Antibody Fv variants against a nuclear transport factor 2 family protein

The target, a nuclear transport factor 2 family protein from Alphaproteobacteria: MTPTQKAALDQFYAGATAQDASMIRPLLTDDFTFKAPMMNFDEPDAYVAHLVGFCGYVKDSRHIAQGNHVVHVFTLVATMPDGEKELEMCDIFTFVGDKIARQELYTDSKQFPDEQAA

The starting antibody Fv: VH: QVQLVQSGAEVKKPGSSVKVSCKASGGTFSNYQIHWVRQAPGQGLEWIGRIIPVLGLINYNQKFKGRATITADKSTSTAYMELSSLRSEDTAVYYCARVDFTFGGVEYYWGQGTLVTVSS VL: QIQLTQSPSSLSASVGDRVTITCSASSSVHVLYWYQQKPGKAPKAWIYYTKKLQSGVPSRFSGSGSGTDYTLTISSLQPEDFATYYCQQDYLLPYTFGGGTKVEIK

Here is the predicted structure of the unmutated complex.
Amino acid sequence: MTPTQKAALDQFYAGATAQDASMIRPLLTDDFTFKAPMMNFDEPDAYVAHLVGFCGYVKDSRHIAQGNHVVHVFTLVATMPDGEKELEMCDIFTFVGDKIARQELYTDSKQFPDEQAA
Amino acid sequence: QVQLVQSGAEVKKPGSSVKVSCKASGGTFSNYQIHWVRQAPGQGLEWIGRIIPVLGLINYNQKFKGRATITADKSTSTAYMELSSLRSEDTAVYYCARVDFTFGGVEYYWGQGTLVTVSS
Amino acid sequence: QIQLTQSPSSLSASVGDRVTITCSASSSVHVLYWYQQKPGKAPKAWIYYTKKLQSGVPSRFSGSGSGTDYTLTISSLQPEDFATYYCQQDYLLPYTFGGGTKVEIK
Repeated sequence: MTPTQKAALDQFYAGATAQDASMIRPLLTDDFTFKAPMMNFDEPDAYVAHLVGFCGYVKDSRHIAQGNHVVHVFTLVATMPDGEKELEMCDIFTFVGDKIARQELYTDSKQFPDEQAA
Repeated sequence: QVQLVQSGAEVKKPGSSVKVSCKASGGTFSNYQIHWVRQAPGQGLEWIGRIIPVLGLINYNQKFKGRATITADKSTSTAYMELSSLRSEDTAVYYCARVDFTFGGVEYYWGQGTLVTVSS
Repeated sequence: QIQLTQSPSSLSASVGDRVTITCSASSSVHVLYWYQQKPGKAPKAWIYYTKKLQSGVPSRFSGSGSGTDYTLTISSLQPEDFATYYCQQDYLLPYTFGGGTKVEIK
């Protein structure tokens, strides 16, 4: 993981913790996409607004990097409608230069409650 | 469904304080944001601040910093906004609004509003 | 802080008209929110993330824009749409609202 990639990811998570969209949006390319089993964003602006709305924190982080890709494996501790959950997550960040162009979240969607029932 | 019920209207003298409550009923979801917004008679909306109880995060509009205090009591599902050193221009309807960010979208709930009248 | 300027401040229109309301930010806000408010009522969330309709909002409403310039459009105005509409940003603290656009019956 390059120093530039590390600085970008550190600021990304610091912005999420502070619930501050202005810390995160500059780190993303204008064509940034987010993909996950339960939701997708093809617009960085909407993604950042939604990301900073989630309340949770990350623990047990480890990173695997190759070229312009960084894999972040972690546990998300989040409050869900039916209580606090620990969720196993894997993000793949794809960089274009100093900016993040893609984030792909891999997780078991069965860890999430049925939102129709809430 | 989540419903927000605010405390009743208040008449206050200049220089005093007011504390408005906002009690949530229904639902058990604890991961939410509470915002406070006011509207002076015939005027637009003005953001006062927010609290995110699970994170202990509170942000104020700088205009109200030093006069506004936002708190929450998780055990009673009640948020509070206190405004001190009241002036006539603080006469407004004060709203609480709850915002729940979910994987399916964003859900908004508004209290009925609390009229605070500041008059000598 | 980011100032939001709505235009027009008020307008008169007939049922069936196309109505466009603009919201201009003093610096980039990236996403915009819209609220509908009727007299004596709390605001209702209407459009979030610039263009996504809240549940129950009719498809005649649309939002668009980016950066500093945003619009709310009503393709064919209906009697229940006469209200005041507010834009709001949540990009930079403090969060701010536009001054409102009152849509009145002609």

All structures and binding effects described here are computed, not measured. Residues are numbered sequentially along each chain, not by an antibody scheme.

The site spans helices, strands and loops. Heavy-chain CDR-H1 and CDR-H2 meet target Q19, C55, T79 and M80, while CDR-H3 places heavy-chain F103 in a largely hydrophobic patch around target M38, F54 and F112. The light chain covers helical surface that includes target A21, S22, R25, D45, A49 and H50.

In trial 1, light-chain Y49V/Y91M is a predicted loss for binding. In the starting design, light-chain Y49 lies against target A46, A49 and H50 and hydrogen-bonds to the histidine, while light-chain Y91 rests on target A21 and S22. Both replacements remove a ring and a hydroxyl, but the variant cannot be placed reliably and their effects cannot be separated.

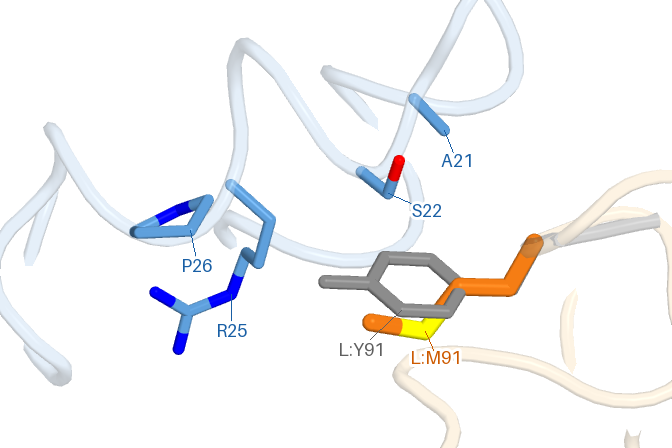
Light-chain Y91M is overlaid on the earlier pose, with the old side chain gray, the new one orange, and target A21, S22, R25 and P26 blue. The close-ups each come from a single predicted structure, whose polar contacts are dashed; only those that persist from model to model count as bonds in the text.

In trial 2, heavy-chain L55I/F101G decreases predicted affinity. Heavy-chain L55 originally contacts target Q19 and C55, and heavy-chain F101 covers target G53. No dependable model of the new complex emerges. Glycine plausibly costs packing and loosens CDR-H3, although the isoleucine may also contribute.

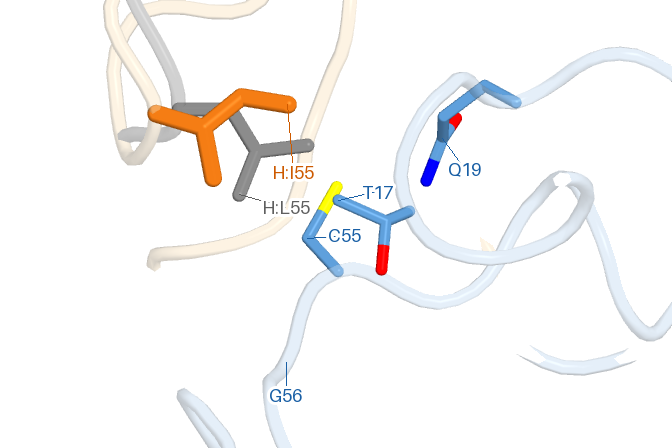
Heavy-chain L55I is overlaid on the earlier pose beside target T17, Q19, C55 and G56.

Relative to the starting design, heavy-chain T102F in trial 3 raises predicted affinity. This CDR-H3 position keeps its backbone hydrogen bond to target H50 and now also packs against target E115, suggesting that the ring covers surface threonine cannot reach. Heavy-chain F103 gains a backbone hydrogen bond to target H50 and cedes its contact with target M39 to light-chain K52. The hydrogen bond from heavy-chain Q33 to target Q19 and the salt bridge from light-chain K51 to target E43 are lost. The variant becomes the current lead.

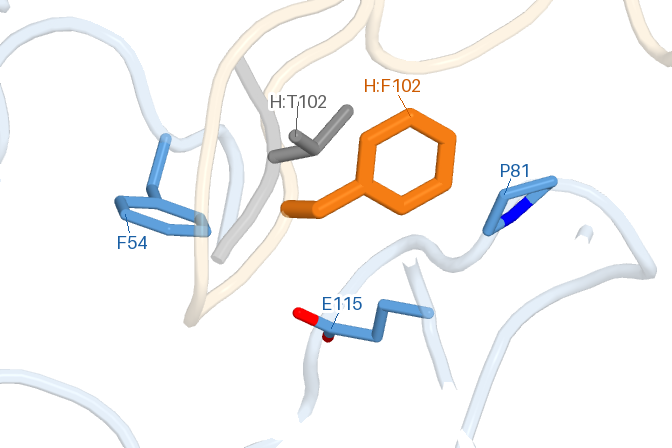
Heavy-chain T102F is shown with target F54, P81 and E115.

Trial 4, heavy-chain G27F, is predicted to give a much worse binder. This CDR-H1 glycine makes no stable contact with the target, and the variant's placement is uncertain, so contacts do not explain the result. The loop may need glycine's backbone freedom or lack room for a ring.

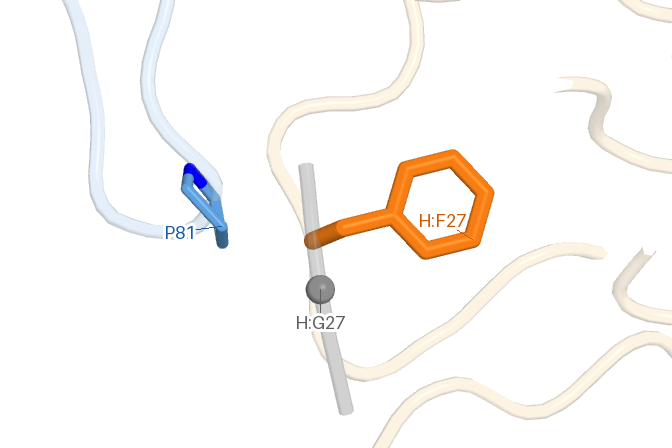
Heavy-chain G27F is overlaid on the earlier pose near target P81.

Trial 5 combines heavy-chain F102D with light-chain Y49D, and the computed outcome is a steep decline in binding. The replaced rings lie against target E115 and target A46, A49 and H50, respectively. The new contacts are unresolved, but the aspartates would offer less packing surface and could be repelled by target E115 and D45.

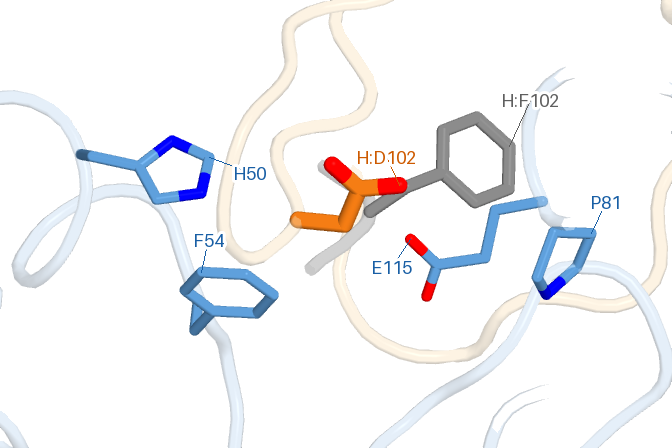
Heavy-chain F102D is overlaid on the earlier pose with target H50, F54, P81 and E115.

Once heavy-chain F102D/G105A is in the sequence, in trial 6, expected affinity is much lower. The ring beside target E115 again gives way to a carboxylate, while heavy-chain G105, which only grazes target M39 and H50, gains a methyl group. No reliable structure is obtained. The shared aspartate is a likely liability in this trial and the previous one, though neither isolates it.

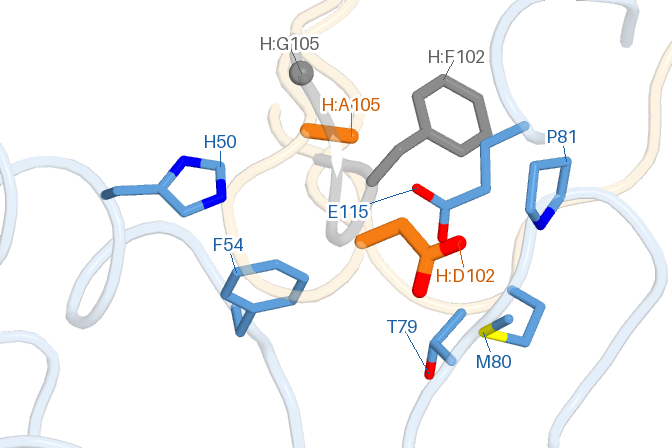
Heavy-chain F102D/G105A is overlaid on the earlier pose near target H50, F54, P81 and E115.

In trial 7, heavy-chain L55Y with light-chain Y49F counts as a loss for predicted binding. Heavy-chain L55 only brushes target Q19 in the current lead, whereas the tyrosine contacts target A14, T17 and Y57 and hydrogen-bonds to target T17 and the V58 backbone. These contacts belong to a different pose, in which light-chain F49, lacking the hydroxyl for target H50, has no lasting contact. They apparently do not compensate for leaving the original arrangement.

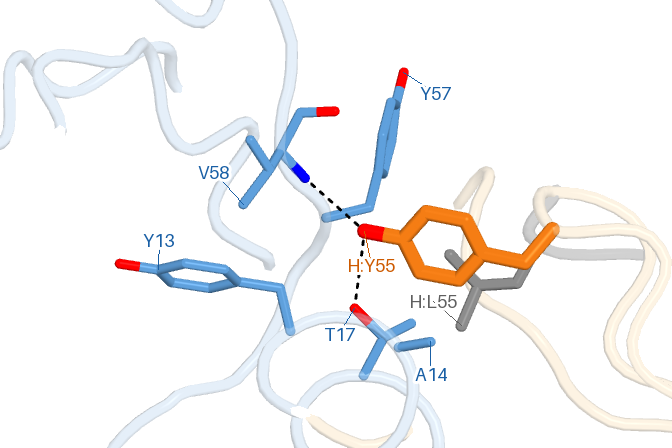
Heavy-chain L55Y is shown with target A14, T17, Y57 and V58, with the old binder overlaid on the new pose.

As a result of heavy-chain N31L/Q33N/V54T in trial 8, predicted affinity increases greatly. Heavy-chain N31 and V54 both contact target C55 beforehand. Afterward the pose shifts, and heavy-chain T54, similar to valine in shape but bearing a hydroxyl, packs against target T79 and hydrogen-bonds to it. Heavy-chain L31 has no stable contact, and heavy-chain N33 only skims target Q19 and G53.

Heavy-chain F29 and Y32 also gain contact with target T79, and the latter with target C55. Heavy-chain F103 loses its backbone bond to target H50, and light-chain K52 leaves target M39. Engagement of target T79 may explain the gain, but no single replacement can be credited. All three are carried into the current lead.

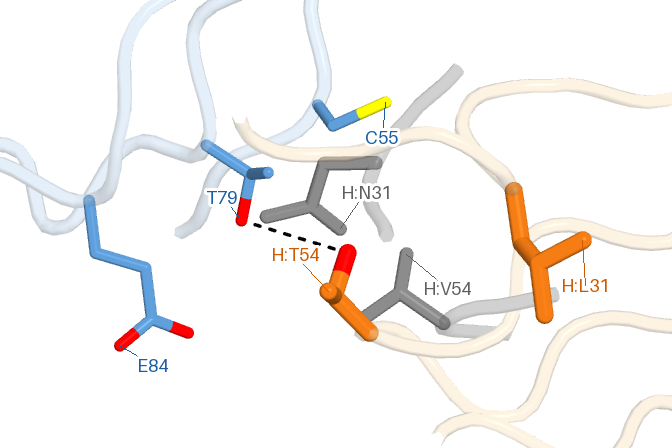
Heavy-chain N31L/V54T is shown with target C55, T79 and E84.

Against the current lead, light-chain Y91F in trial 9 sharply lowers predicted affinity. The CDR-L3 tyrosine rests on target A21, S22 and R25, but phenylalanine holds none of these contacts, and heavy-chain R50 loses its hydrogen bond to the target Q19 backbone. Only a hydroxyl is removed, so it may help seat the ring on this partly polar surface, although no specific bond accounts for the effect.

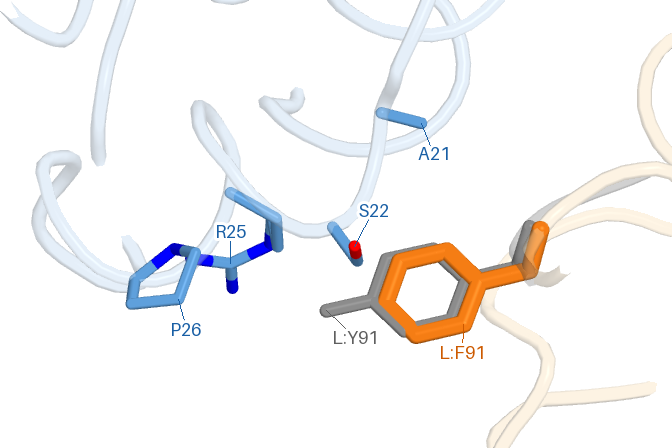
Light-chain Y91F is shown with target A21, S22, R25 and P26.

Trial 10, heavy-chain L31N/I52V, is modelled as a better binder. Where leucine makes no lasting contact, the restored asparagine meets target F54 and C55 and hydrogen-bonds to the latter's backbone, a natural role for a small amide. Heavy-chain V52 keeps isoleucine's contact with target Q19 but not with target C55. Heavy-chain F29 takes over target P81 from heavy-chain F102, and heavy-chain Y32 leaves target C55 and T79. The regained bond is a plausible cause, though the replacements are not tested separately. Both enter the current lead.

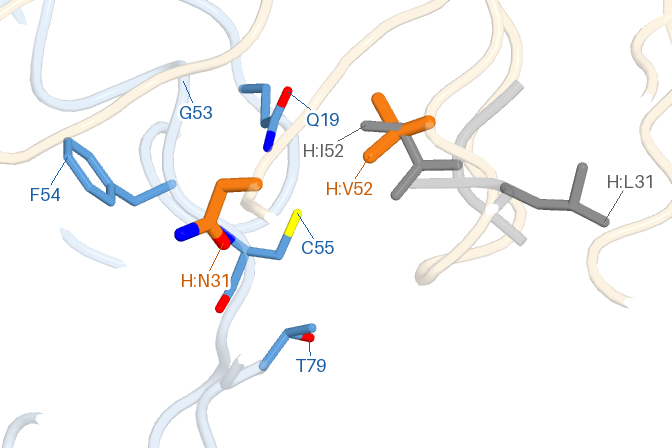
Heavy-chain L31N/I52V is shown with target Q19, G53, F54, C55 and T79.

Trial 11 introduces heavy-chain F102K, and the outcome is a large decline in predicted binding. Lysine retains the backbone bond to target H50 and the packing against target E115, so its own contacts do not explain the drop. Elsewhere, heavy-chain F29, heavy-chain L57 and light-chain Y91 lose target P81, A18 and R25, respectively, while light-chain K51 regains its salt bridge to target E43. A rigid ring may support the interface better than a flexible cation, even beside a glutamate.

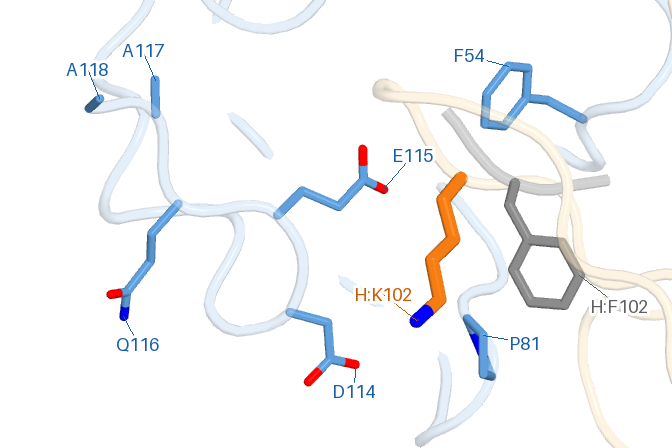
Heavy-chain F102K is shown with target F54, P81 and D114 through A118.

With heavy-chain F101E/G104Q and light-chain V31A in place, in trial 12, computed affinity is much lower. The Fv adopts a different pose. Heavy-chain E101 contacts target G53 and hydrogen-bonds to its backbone, but lacks phenylalanine's packing against target F54. Heavy-chain Q104 loses glycine's marginal contact with target E115. Light-chain A31 only grazes target A49, whereas valine covers target D45 and A49. Reduced nonpolar packing probably outweighs the new bond.

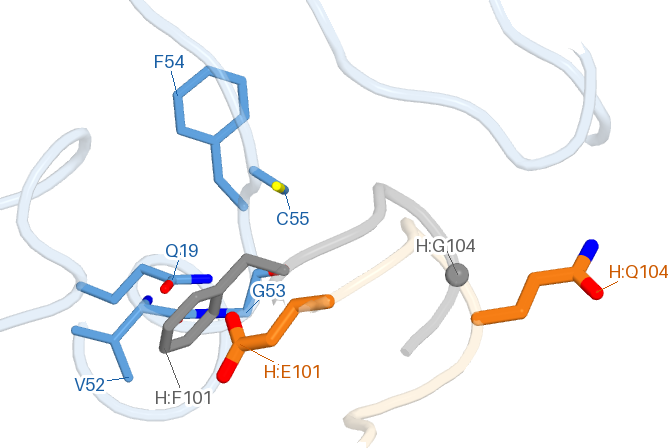
Heavy-chain F101E/G104Q is shown with target Q19, G53, F54 and C55, with the old binder overlaid on the new pose.

In trial 13, heavy-chain V52I/L57I with light-chain L92Y is a large predicted loss for binding. Heavy-chain V52 and L57 both pack against target Q19, and the leucine also against target A18. In the variant, heavy-chain I52 merely brushes target Q19 and C55, heavy-chain I57 disengages, and light-chain Y92 loses leucine's faint contact with target S22. Heavy-chain R50 no longer bonds to target Q19, and light-chain H30 and Y91 leave target R25, although the salt bridge from light-chain K51 to target E43 returns. Earlier leads accommodate heavy-chain I52, so the other replacements or the combination may matter more.

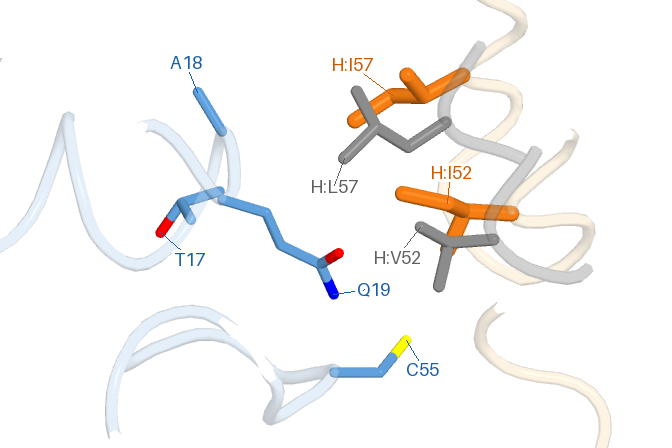
Heavy-chain V52I/L57I is shown with target T17, A18, Q19 and C55.

As a result of heavy-chain F102Q/G105K in trial 14, predicted affinity decreases sharply. Glutamine gives up the backbone bond to target H50 and the packing against target E115 for glancing contacts around target C55 and M80. Heavy-chain K105 skims target G53, where glycine skims target H50, and heavy-chain F101 loses target F54. CDR-H3 appears to be unseated, by either replacement or both.

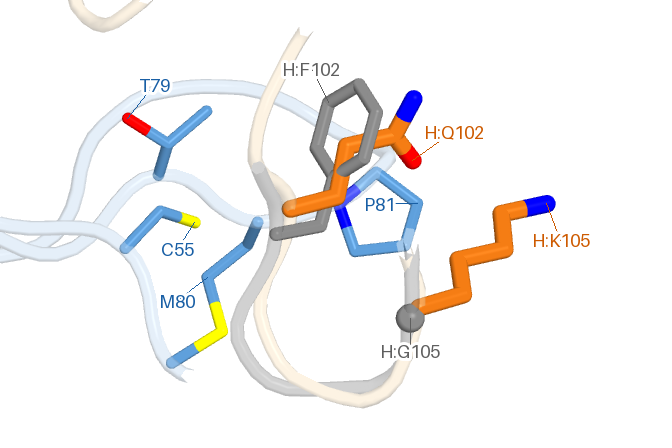
Heavy-chain F102Q/G105K is shown with target C55, T79, M80 and P81, with the old binder overlaid on the new pose.

Compared with the current lead, light-chain Y33V/Y95H in trial 15 greatly lowers predicted affinity. The tyrosines lightly touch target A49 and Q19, respectively, and neither successor makes a stable contact. As the pose shifts, heavy-chain N33 bonds to the target G53 backbone, and heavy-chain F101 and F103 reach target H50 and L76. However, heavy-chain F29, R50 and T54 lose their interactions with target P81, Q19 and T79. The tyrosines may act indirectly, by supporting the binding loops.

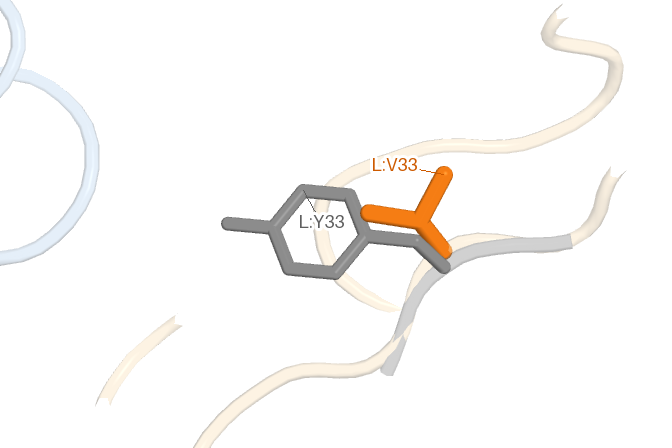
Light-chain Y33V is shown with the old binder overlaid on the new pose and no target residue close enough to draw.

The best design overall is that of trial 10: VH: QVQLVQSGAEVKKPGSSVKVSCKASGGTFSNYNIHWVRQAPGQGLEWIGRIVPTLGLINYNQKFKGRATITADKSTSTAYMELSSLRSEDTAVYYCARVDFFFGGVEYYWGQGTLVTVSS VL: QIQLTQSPSSLSASVGDRVTITCSASSSVHVLYWYQQKPGKAPKAWIYYTKKLQSGVPSRFSGSGSGTDYTLTISSLQPEDFATYYCQQDYLLPYTFGGGTKVEIK

It differs from the start by heavy-chain Q33N/I52V/V54T/T102F and is predicted to bind far better, with a confidently modelled interface.

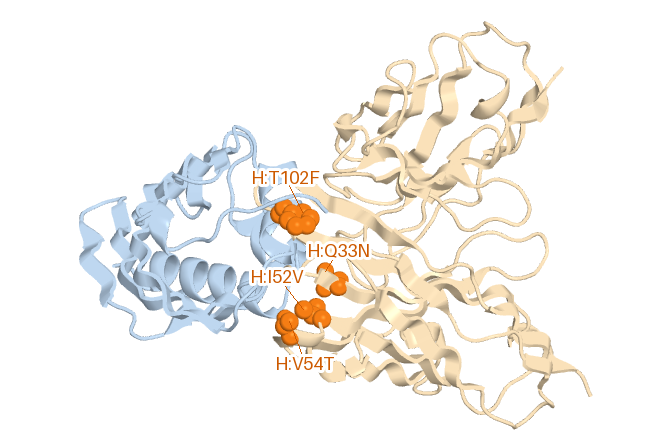
The final complex is shown with the target pale blue, the binder pale orange and the side chains that differ from the start as orange spheres.

For this target, the predictions favor an aromatic CDR-H3. Heavy-chain F101, F102 and F103 together cover target M38, G53, F54, F112 and E115, with backbone hydrogen bonds to target H50 and E115. Nearby, the favored design uses small polar side chains, heavy-chain N31 at the target C55 backbone and heavy-chain T54 at target T79. Aliphatic heavy-chain V52 and L57 pack against target Q19 while heavy-chain R50 bonds to its backbone. On the helices, light-chain H30 and V31 meet target D45, and tyrosine is favored at light-chain positions 49 and 91.

Single replacements argue against lysine at heavy-chain position 102, phenylalanine at heavy-chain position 27 and loss of the light-chain Y91 hydroxyl. Less directly, the predictions disfavor acidic or other polar substitutes for the rings at heavy-chain positions 101 and 102, larger residues at the CDR-H3 glycines, and joint replacement of light-chain Y33 and Y95, despite their slight contact with the target.